# A helical minibinder against an ArsR family regulator

The site on this ArsR family transcriptional regulator posed a problem of mixed chemistry. Its helices offered leucine, alanine and aromatic side chains for burial, but set them among histidines and charged groups. A partner had to cover the nonpolar surface without stranding those polar neighbors.

Target sequence: MRFDELIHQPTRLRIMAYLRGLGTEAQVEFGTLQKALELTEGNLSRHLSKLEEAGYVAIEKGYSGKRPRTWIRLTGTGADAFDRHLAALEALAQQARSQRAPTENRSREETHEDR

Starting minibinder, 71 residues: MSVEQEVAIARVRALRKGRRALRNAAKMSPKAMRRAFNAAFRPVPPIYRRYKRWKRRERRRRSGRGGRHDQ

Co-folded model of the target and the binder:
């Protein structure tokens, strides 16, 4: 398998990209992440659970005053997995550029013609 | 160009645009950053759906090679 299918899924790709942009030293609250990605609570929760099960994110629960809060952070394992996934994508994208050679246009050419 | 190559190109483009939006977040309102980040990924779901259809067809083609009665 060339791609990490957990990260390849469009919603989880966006989640991982957002968290990777914050870095492994930063946390984000669940509600902030939900708003940033424009996801429903259930949708975000389901995808975060899958990422946590794989070890890609850490979910920490706590309180702000009496209100429960949930914080999410990208783990080192998750950062490495995302970086490997991006490298695989870049390699295949570069291969595609090499295969778009003008040879498909070799019906020839005219050399010169007036202009 | 293969479906896998199209998927990769679209994702690389989306990831680069999304990273730019996040790097510029301090210069944008939260709403503007959110719009820019999510807009960068707009092409990803439809291309992924084509990829999944393509993979499903590939799986059927391979499993049908030995005989159709086995399906």
């Amino acid at each position: 398998m060339r791609f990490d299918e957990l990260i390849h899924q469009p919603t989880r790709l966006r989640i991982m990209a957002y968290l990777r942009g914050l870095g492994t030293e930063a946390q984000v609250e669940f509600g902030t992440l939900q708003k940033a990605l424009e996801l429903t609570e259930g949708n975000l929760s389901r995808h975060l659970s899958k990422l946590e099960e794989a070890g890609y994110v850490a979910i920490e629960k706590g309180y702000s005053g009496k209100r429960p809060r949930t914080w999410i952070r990208l783990t080192g394992t998750g950062a490495d997995a995302f970086d490997r996934h991006l490298a695989a994508l870049e390699a295949l994208a570069q291969q595609a550029r090499s295969q778009r050679a003008p040879t498909e246009n070799r019906s020839r050419e005219e050399t010169h013609e007036d202009r | 160009m293969s479906v896998e190559q199209e998927v990769a190109i679209a994702r690389v483009r989306a990831l680069r645009k999304g990273r730019r939006a996040l790097r510029n977040a301090a210069k944008m309102s939260p709403k503007a950053m959110r719009r820019a980040f999510n807009a960068a990924f707009r092409p990803v779901p439809p291309i992924y759906r084509r990829y999944k259809r393509w993979k499903r067809r590939e799986r059927r083609r391979r499993s049908g090679r030995g005989g159709r009665h086995d399906q």

Every structure and effect described here was predicted by a model, and binding was never measured. A script chose the edits, all in the binder, and each mutant was compared with the template, the best design up to that point.

## The rim around target Glu5 and His8

The first mutant was p.Met1Trp/p.Tyr51Phe. Binder Met1 had no steady contact, while Tyr51 hydrogen-bonded to target Glu5 and lay against His8. Computed binding went down steeply, and no reliable complex emerged. Phenylalanine lacks the hydroxyl that could serve Glu5, a plausible cost, though the new tryptophan may also have mattered.

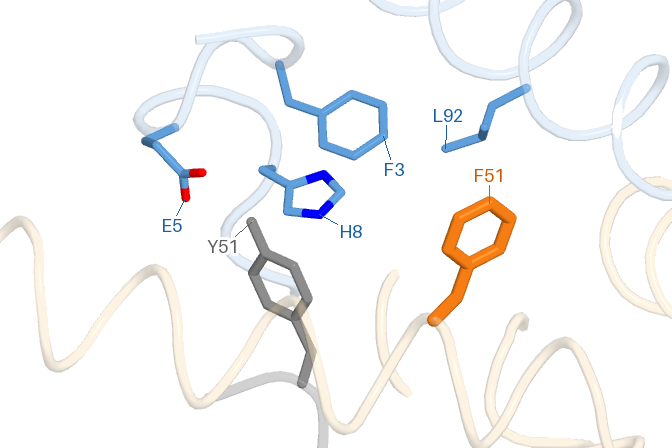
The p.Tyr51Phe edit overlaid on the template's pose near target Phe3, Glu5 and His8, with the old side chain gray, the new one orange and target residues blue. Dashes in these pictures mark polar contacts in a single prediction; the text counts only contacts that most of the models share.

In p.Glu4Asp/p.Tyr51Lys, the same tyrosine changed along with binder Glu4, which only grazed target Leu92. This mutant scored far below the template and could not be placed with confidence. Lysine could in principle pair with target Glu5, but would probably be a poor substitute for a ring against His8.

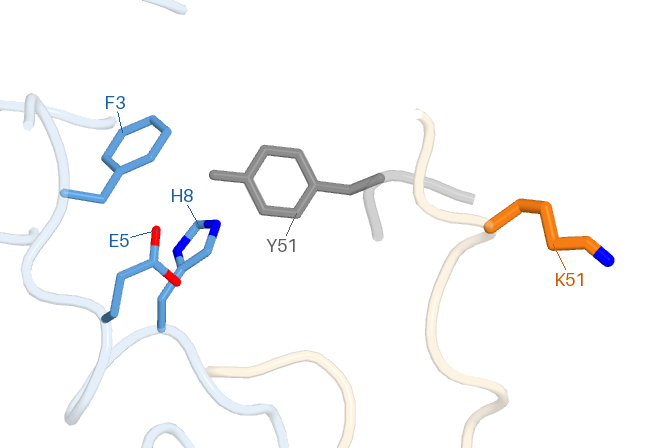
The p.Tyr51Lys edit overlaid on the template's pose, with target Phe3, Glu5 and His8.

Next, p.Ile9Ser/p.Tyr51Phe combined the phenylalanine with an edit at binder Ile9, which rested on target Ala93. The pair was predicted to be severely damaging, leaving the pose uncertain. Its shared edit with the first mutant cast suspicion on the missing hydroxyl, although serine also gave up nonpolar surface.

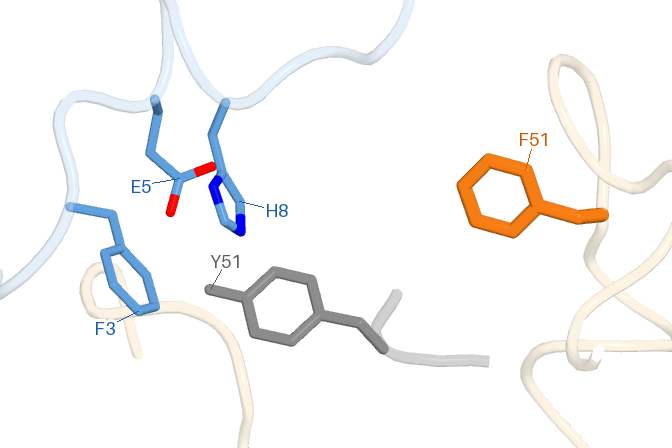
The p.Tyr51Phe edit superposed on the template's pose beside target Phe3, Glu5 and His8.

## The first helix and the patch at target Tyr18

The mutant p.Glu4Lys/p.Gln5Glu/p.Val12Ala altered the binder's first helix. Besides the glancing Glu4, it replaced Gln5, which touched target Leu92 and Ala96 and hydrogen-bonded to Gln99, and Val12, which met target Leu89 and Glu90. It was computed to be highly unfavorable, with no dependable docking. Alanine may have left a gap over target Leu89, but the charge changes were equally open to blame.

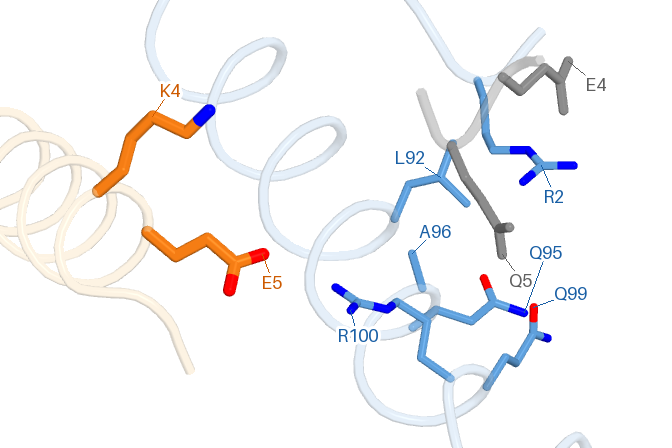
The p.Gln5Glu and p.Glu4Lys edits overlaid on the template's pose near target Leu92, Gln95, Ala96 and Gln99.

With p.Gln5Trp/p.Ala8Val/p.Phe37Ile, binder Gln5 changed again. So did Ala8, which sat against target Leu89 and Leu92, and Phe37, which lay among target Arg14, Ala17, Tyr18 and Leu37. The set was expected to hurt badly, and the model found no convincing arrangement. Crowding along the first helix and loss of the ring at 37 were both possible causes.

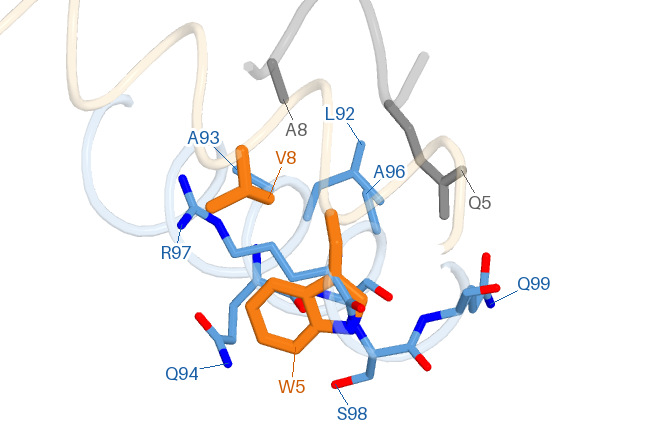
The p.Gln5Trp and p.Ala8Val edits superposed on the template's pose along target Leu92 to Gln99.

In p.Phe37Asp/p.Pro45Val, that phenylalanine was replaced together with binder Pro45, which leaned on target Pro10. Computed binding fell sharply and the pose was unresolved. Despite target Arg14 nearby, a carboxylate would likely be costly to bury in this largely nonpolar patch.

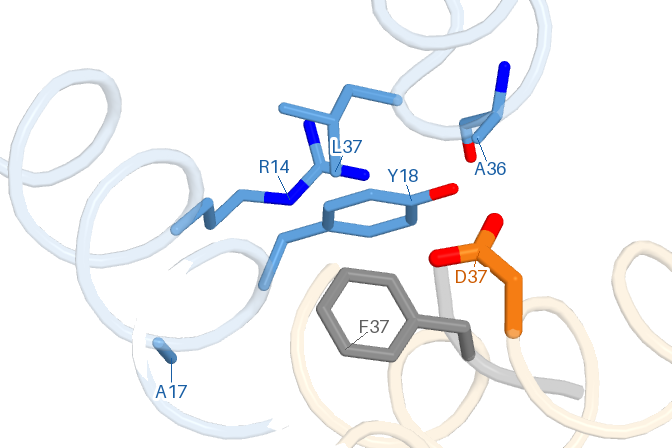
The p.Phe37Asp edit with target Arg14, Ala17, Tyr18, Ala36 and Leu37.

The edits p.Ile9Val/p.Leu22Phe/p.Phe37Glu involved the binder's contact with target Ala93, the contact of binder Leu22 with target Tyr18, and the Phe37 patch. The mutant scored far below the template, without a trustworthy complex. A longer acid apparently suited position 37 no better, though its effect was not isolated.

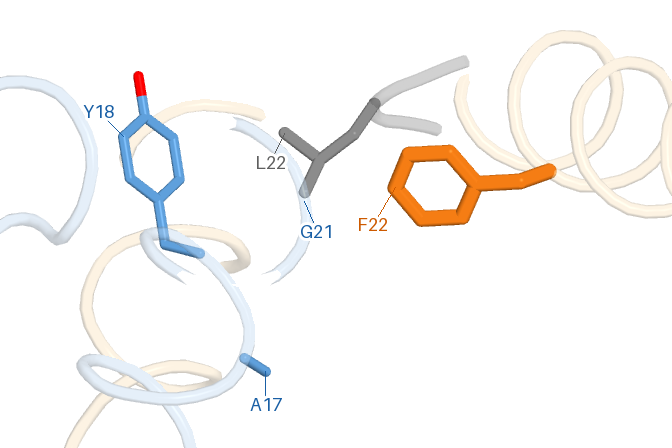
The p.Leu22Phe edit overlaid on the template's pose beside target Ala17, Tyr18 and Gly21.

## The surface between target His8 and Leu89

The mutant p.Glu4Tyr/p.Ile9Leu/p.Arg11Gly revisited the binder residues facing target Leu92 and Ala93. It also removed Arg11, which hydrogen-bonded to the side chain and backbone of target His8 and packed against His8, Leu13 and Leu89. The combination was predicted to be very damaging and gave no settled pose. Glycine would forfeit that packing and might loosen the helix too.

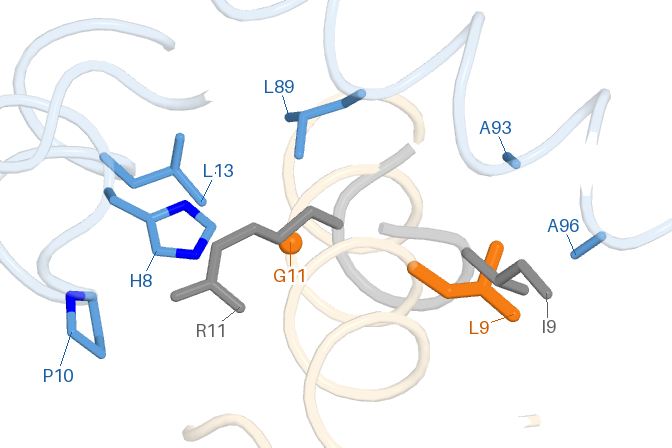
The p.Arg11Gly and p.Ile9Leu edits superposed on the template's pose, with target His8, Leu13, Leu89 and Ala93.

Then p.Ala8Asp/p.Arg11Tyr/p.Tyr51Arg replaced the binder's alanine on target Leu89 and Leu92 and both of its arginine and tyrosine contacts with target His8. Computed binding dropped a long way, and the placement was unreliable. Aspartate against leucines seemed a poor match, and the ring at 51 was gone as well.

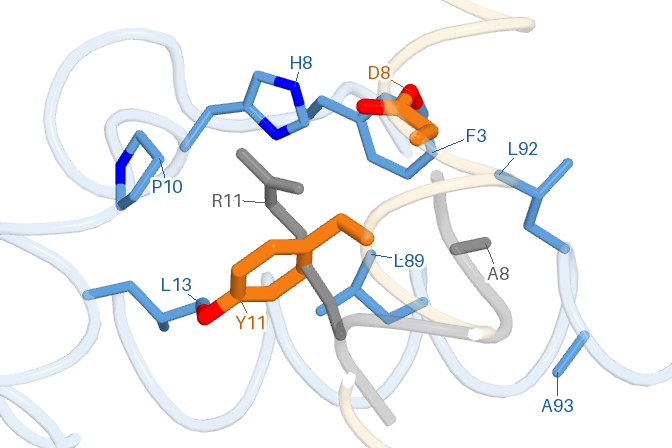
The p.Arg11Tyr and p.Ala8Asp edits among target Phe3, His8, Leu13, Leu89 and Leu92.

In p.Val7Phe/p.Val12Leu, the residues replaced were binder Val7, which brushed target His8, and Val12, on target Leu89 and Glu90. The pair was computed to be favorable and became the template. Phe7 now packed against target His8, while Leu12 kept the valine's partners. Binder Arg11 traded its hydrogen bonds with target His8 for bonding to His85, binder Ala8 lost target Leu89, and binder Arg34 came near the like-charged target Lys35. Fuller nonpolar coverage probably outweighed these costs, perhaps helped by leucine's greater helix preference, but neither edit could be credited alone.

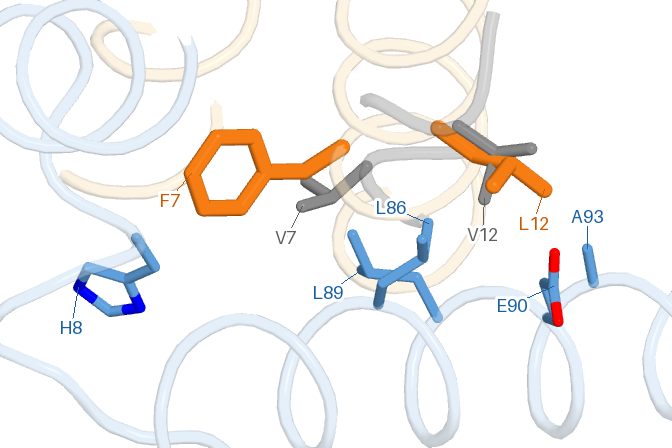
The p.Val12Leu and p.Val7Phe edits with target His8, Leu86, Leu89, Glu90 and Ala93.

On this template, p.Arg11Glu/p.Leu15Phe changed the arginine now bonded to target His85 and binder Leu15, which packed against target Leu13 and Phe82. It was expected to hurt greatly. Glu11 kept target Leu13 and Leu89 but lost both histidines, and Phe15 exchanged Leu13 for Leu86. Binder Pro45 also slipped off target Pro10. An acid beside leucines, or a ring too bulky for the leucine's seat, may have disturbed the fit.

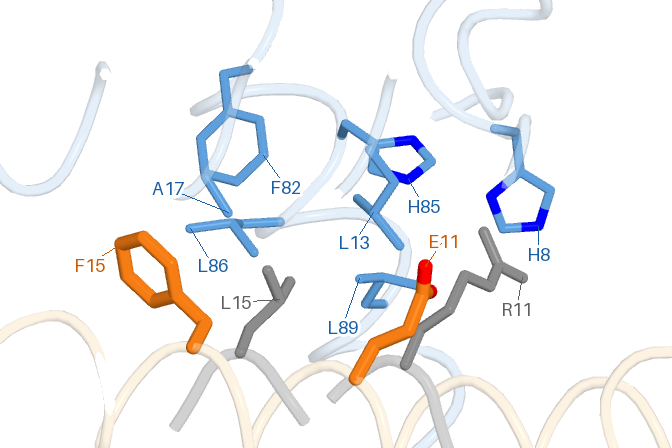
The p.Arg11Glu and p.Leu15Phe edits near target Leu13, Phe82, His85, Leu86 and Leu89.

The mutant p.Arg11Tyr/p.Phe37Tyr put tyrosines in place of that arginine and of the binder's ring beside target Tyr18. It was predicted to be tolerated, scoring about level, and was not carried forward. Tyr11 packed against target His8, Leu13 and Leu89 and bonded to the His8 backbone. Tyr37 stayed on target Tyr18 and Leu37 and bonded to the backbones of Arg14 and Tyr18. Lost packing by binder Phe7 and Phe41 may have offset these gains. In hindsight, the earlier mutant carrying Tyr11 had more likely suffered from its other edits.

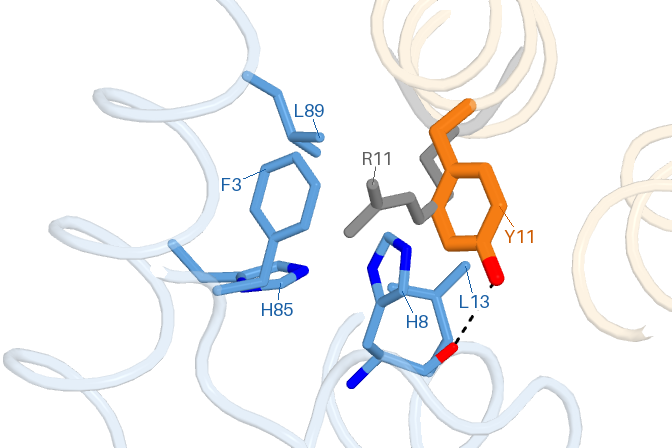
The p.Arg11Tyr edit with target Phe3, His8, Leu13, His85 and Leu89.

In p.Arg11Gln/p.Leu22Gln/p.Met33Phe, the arginine changed along with binder Leu22, which lay on target Tyr18, and Met33, which scarcely reached it. This mutant scored above the template and replaced it. Gln11 let go of target His8 but kept Leu13, Leu89 and the bond to His85. Phe33 packed against target Tyr18 while Gln22 bonded to its backbone. Binder Glu4 and Phe7 gained target Phe3, though Phe37 lost target Arg14. The benefit may have come from engaging Tyr18 through both ring and backbone, or from burying a neutral amide instead of a charge.

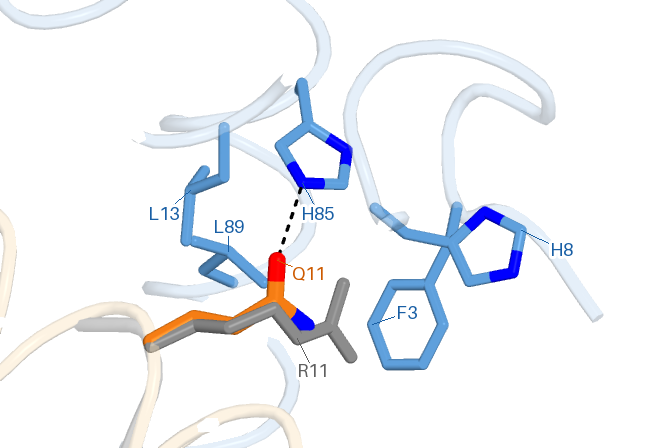
The p.Arg11Gln edit with target Phe3, His8, Leu13, His85 and Leu89.

## The second helix and the patch at target Phe82

Next came p.Ala8Leu/p.Tyr48Asn/p.Lys52Leu. Binder Ala8 now touched target Phe3, Leu89 and Leu92, Tyr48 covered target His8, Gln9 and Pro10, and Lys52 just skimmed His8. The edits were computed to be strongly unfavorable. Leu8 kept the alanine's partners, but neither Asn48 nor Leu52 held a steady contact, and binder Glu4 and Gln5 lost packing. Removing the broad tyrosine was a likely cause, and the larger leucine may have nudged the first helix outward.

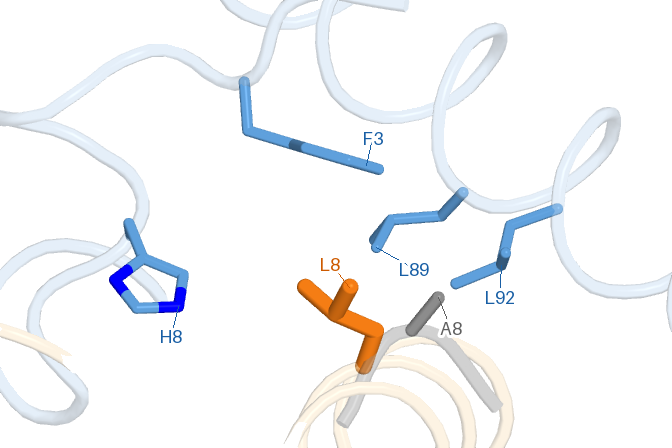
The p.Ala8Leu edit among target Phe3, His8, Leu89 and Leu92.

The mutant p.Leu15Ile/p.Asn38Phe/p.Tyr51Glu replaced the binder's leucine on target Leu13 and Phe82 and its tyrosine, now against target Phe3 and His8. It also removed Asn38, which hydrogen-bonded to target Arg14 and the Ala36 backbone and touched Leu37. Computed binding plunged, and no credible pose remained. Phenylalanine could not supply those bonds, and glutamate risked repelling target Glu5, though the causes could not be separated.

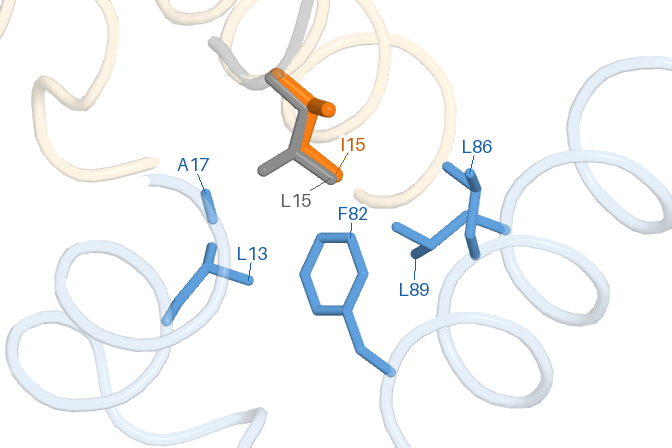
The p.Leu15Ile edit overlaid on the template's pose, with target Leu13, Ala17, Phe82, Leu86 and Leu89.

In p.Gln11Asn/p.Leu15Trp/p.Asn38Trp, the same leucine and asparagine changed along with binder Gln11, the partner of target His85. The mutant scored below the template. Asn11 kept target Leu13 and Leu89 but seemed too short to reach His85, and Trp38 merely grazed target Arg14. Trp15 left target Leu13 to spread over Ala17, Arg20, Phe82 and Leu86, and binder Arg16 gained a salt bridge to target Glu90. These additions apparently did not repay the lost hydrogen bonds.

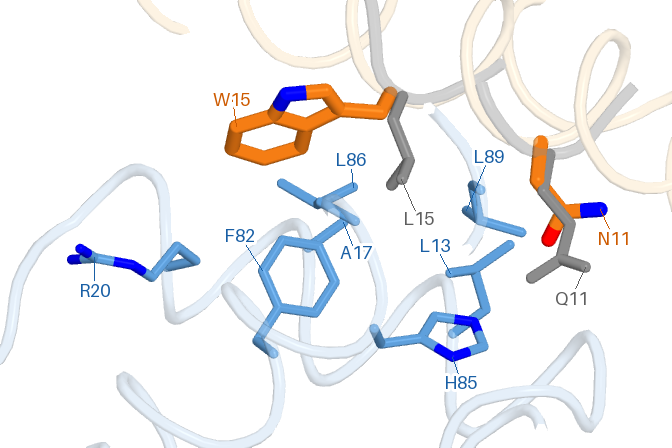
The p.Leu15Trp and p.Gln11Asn edits near target Leu13, Arg20, Phe82, His85 and Leu89.

## The whole interface

The best design carried p.Val7Phe/p.Arg11Gln/p.Val12Leu/p.Leu22Gln/p.Met33Phe. It scored far above the start, and its interface was confidently predicted.

Final sequence: MSVEQEFAIAQLRALRKGRRAQRNAAKMSPKAFRRAFNAAFRPVPPIYRRYKRWKRRERRRRSGRGGRHDQ

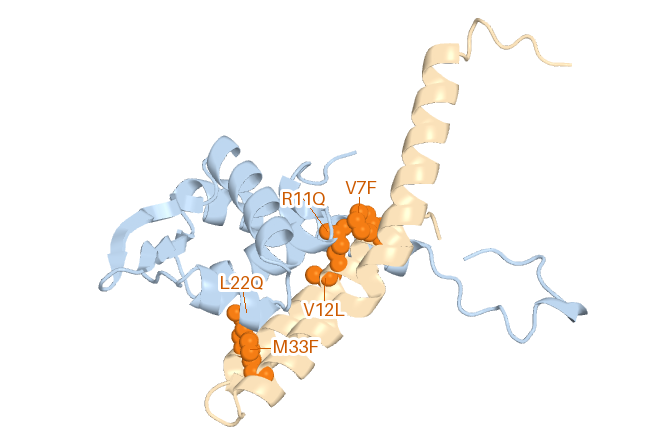
The final complex, with the target pale blue, the binder pale orange and side chains that differ from the start as orange spheres.

Since edits always came in groups, each preference was an inference. Along the binder's first helix, the predictions favored an aromatic at 7 against target Phe3 and His8, a small alanine at 8, and leucines at 12 and 15 over target Leu89, Leu13 and Phe82. Position 11 suited a side chain long enough to both pack and donate a hydrogen bond, with no need for positive charge.

Around target Tyr18, they favored rings at binder positions 33 and 37 and glutamine at 22, with Asn38 bonding to target Arg14 and Ala36. Binder Phe41, never edited, covered target Leu13 and Ala17, while Tyr48 and Tyr51 flanked target His8. The predictions argued against acids at binder positions 8, 11 or 37, bulky rings at 15 or 38, and giving up either of those tyrosines.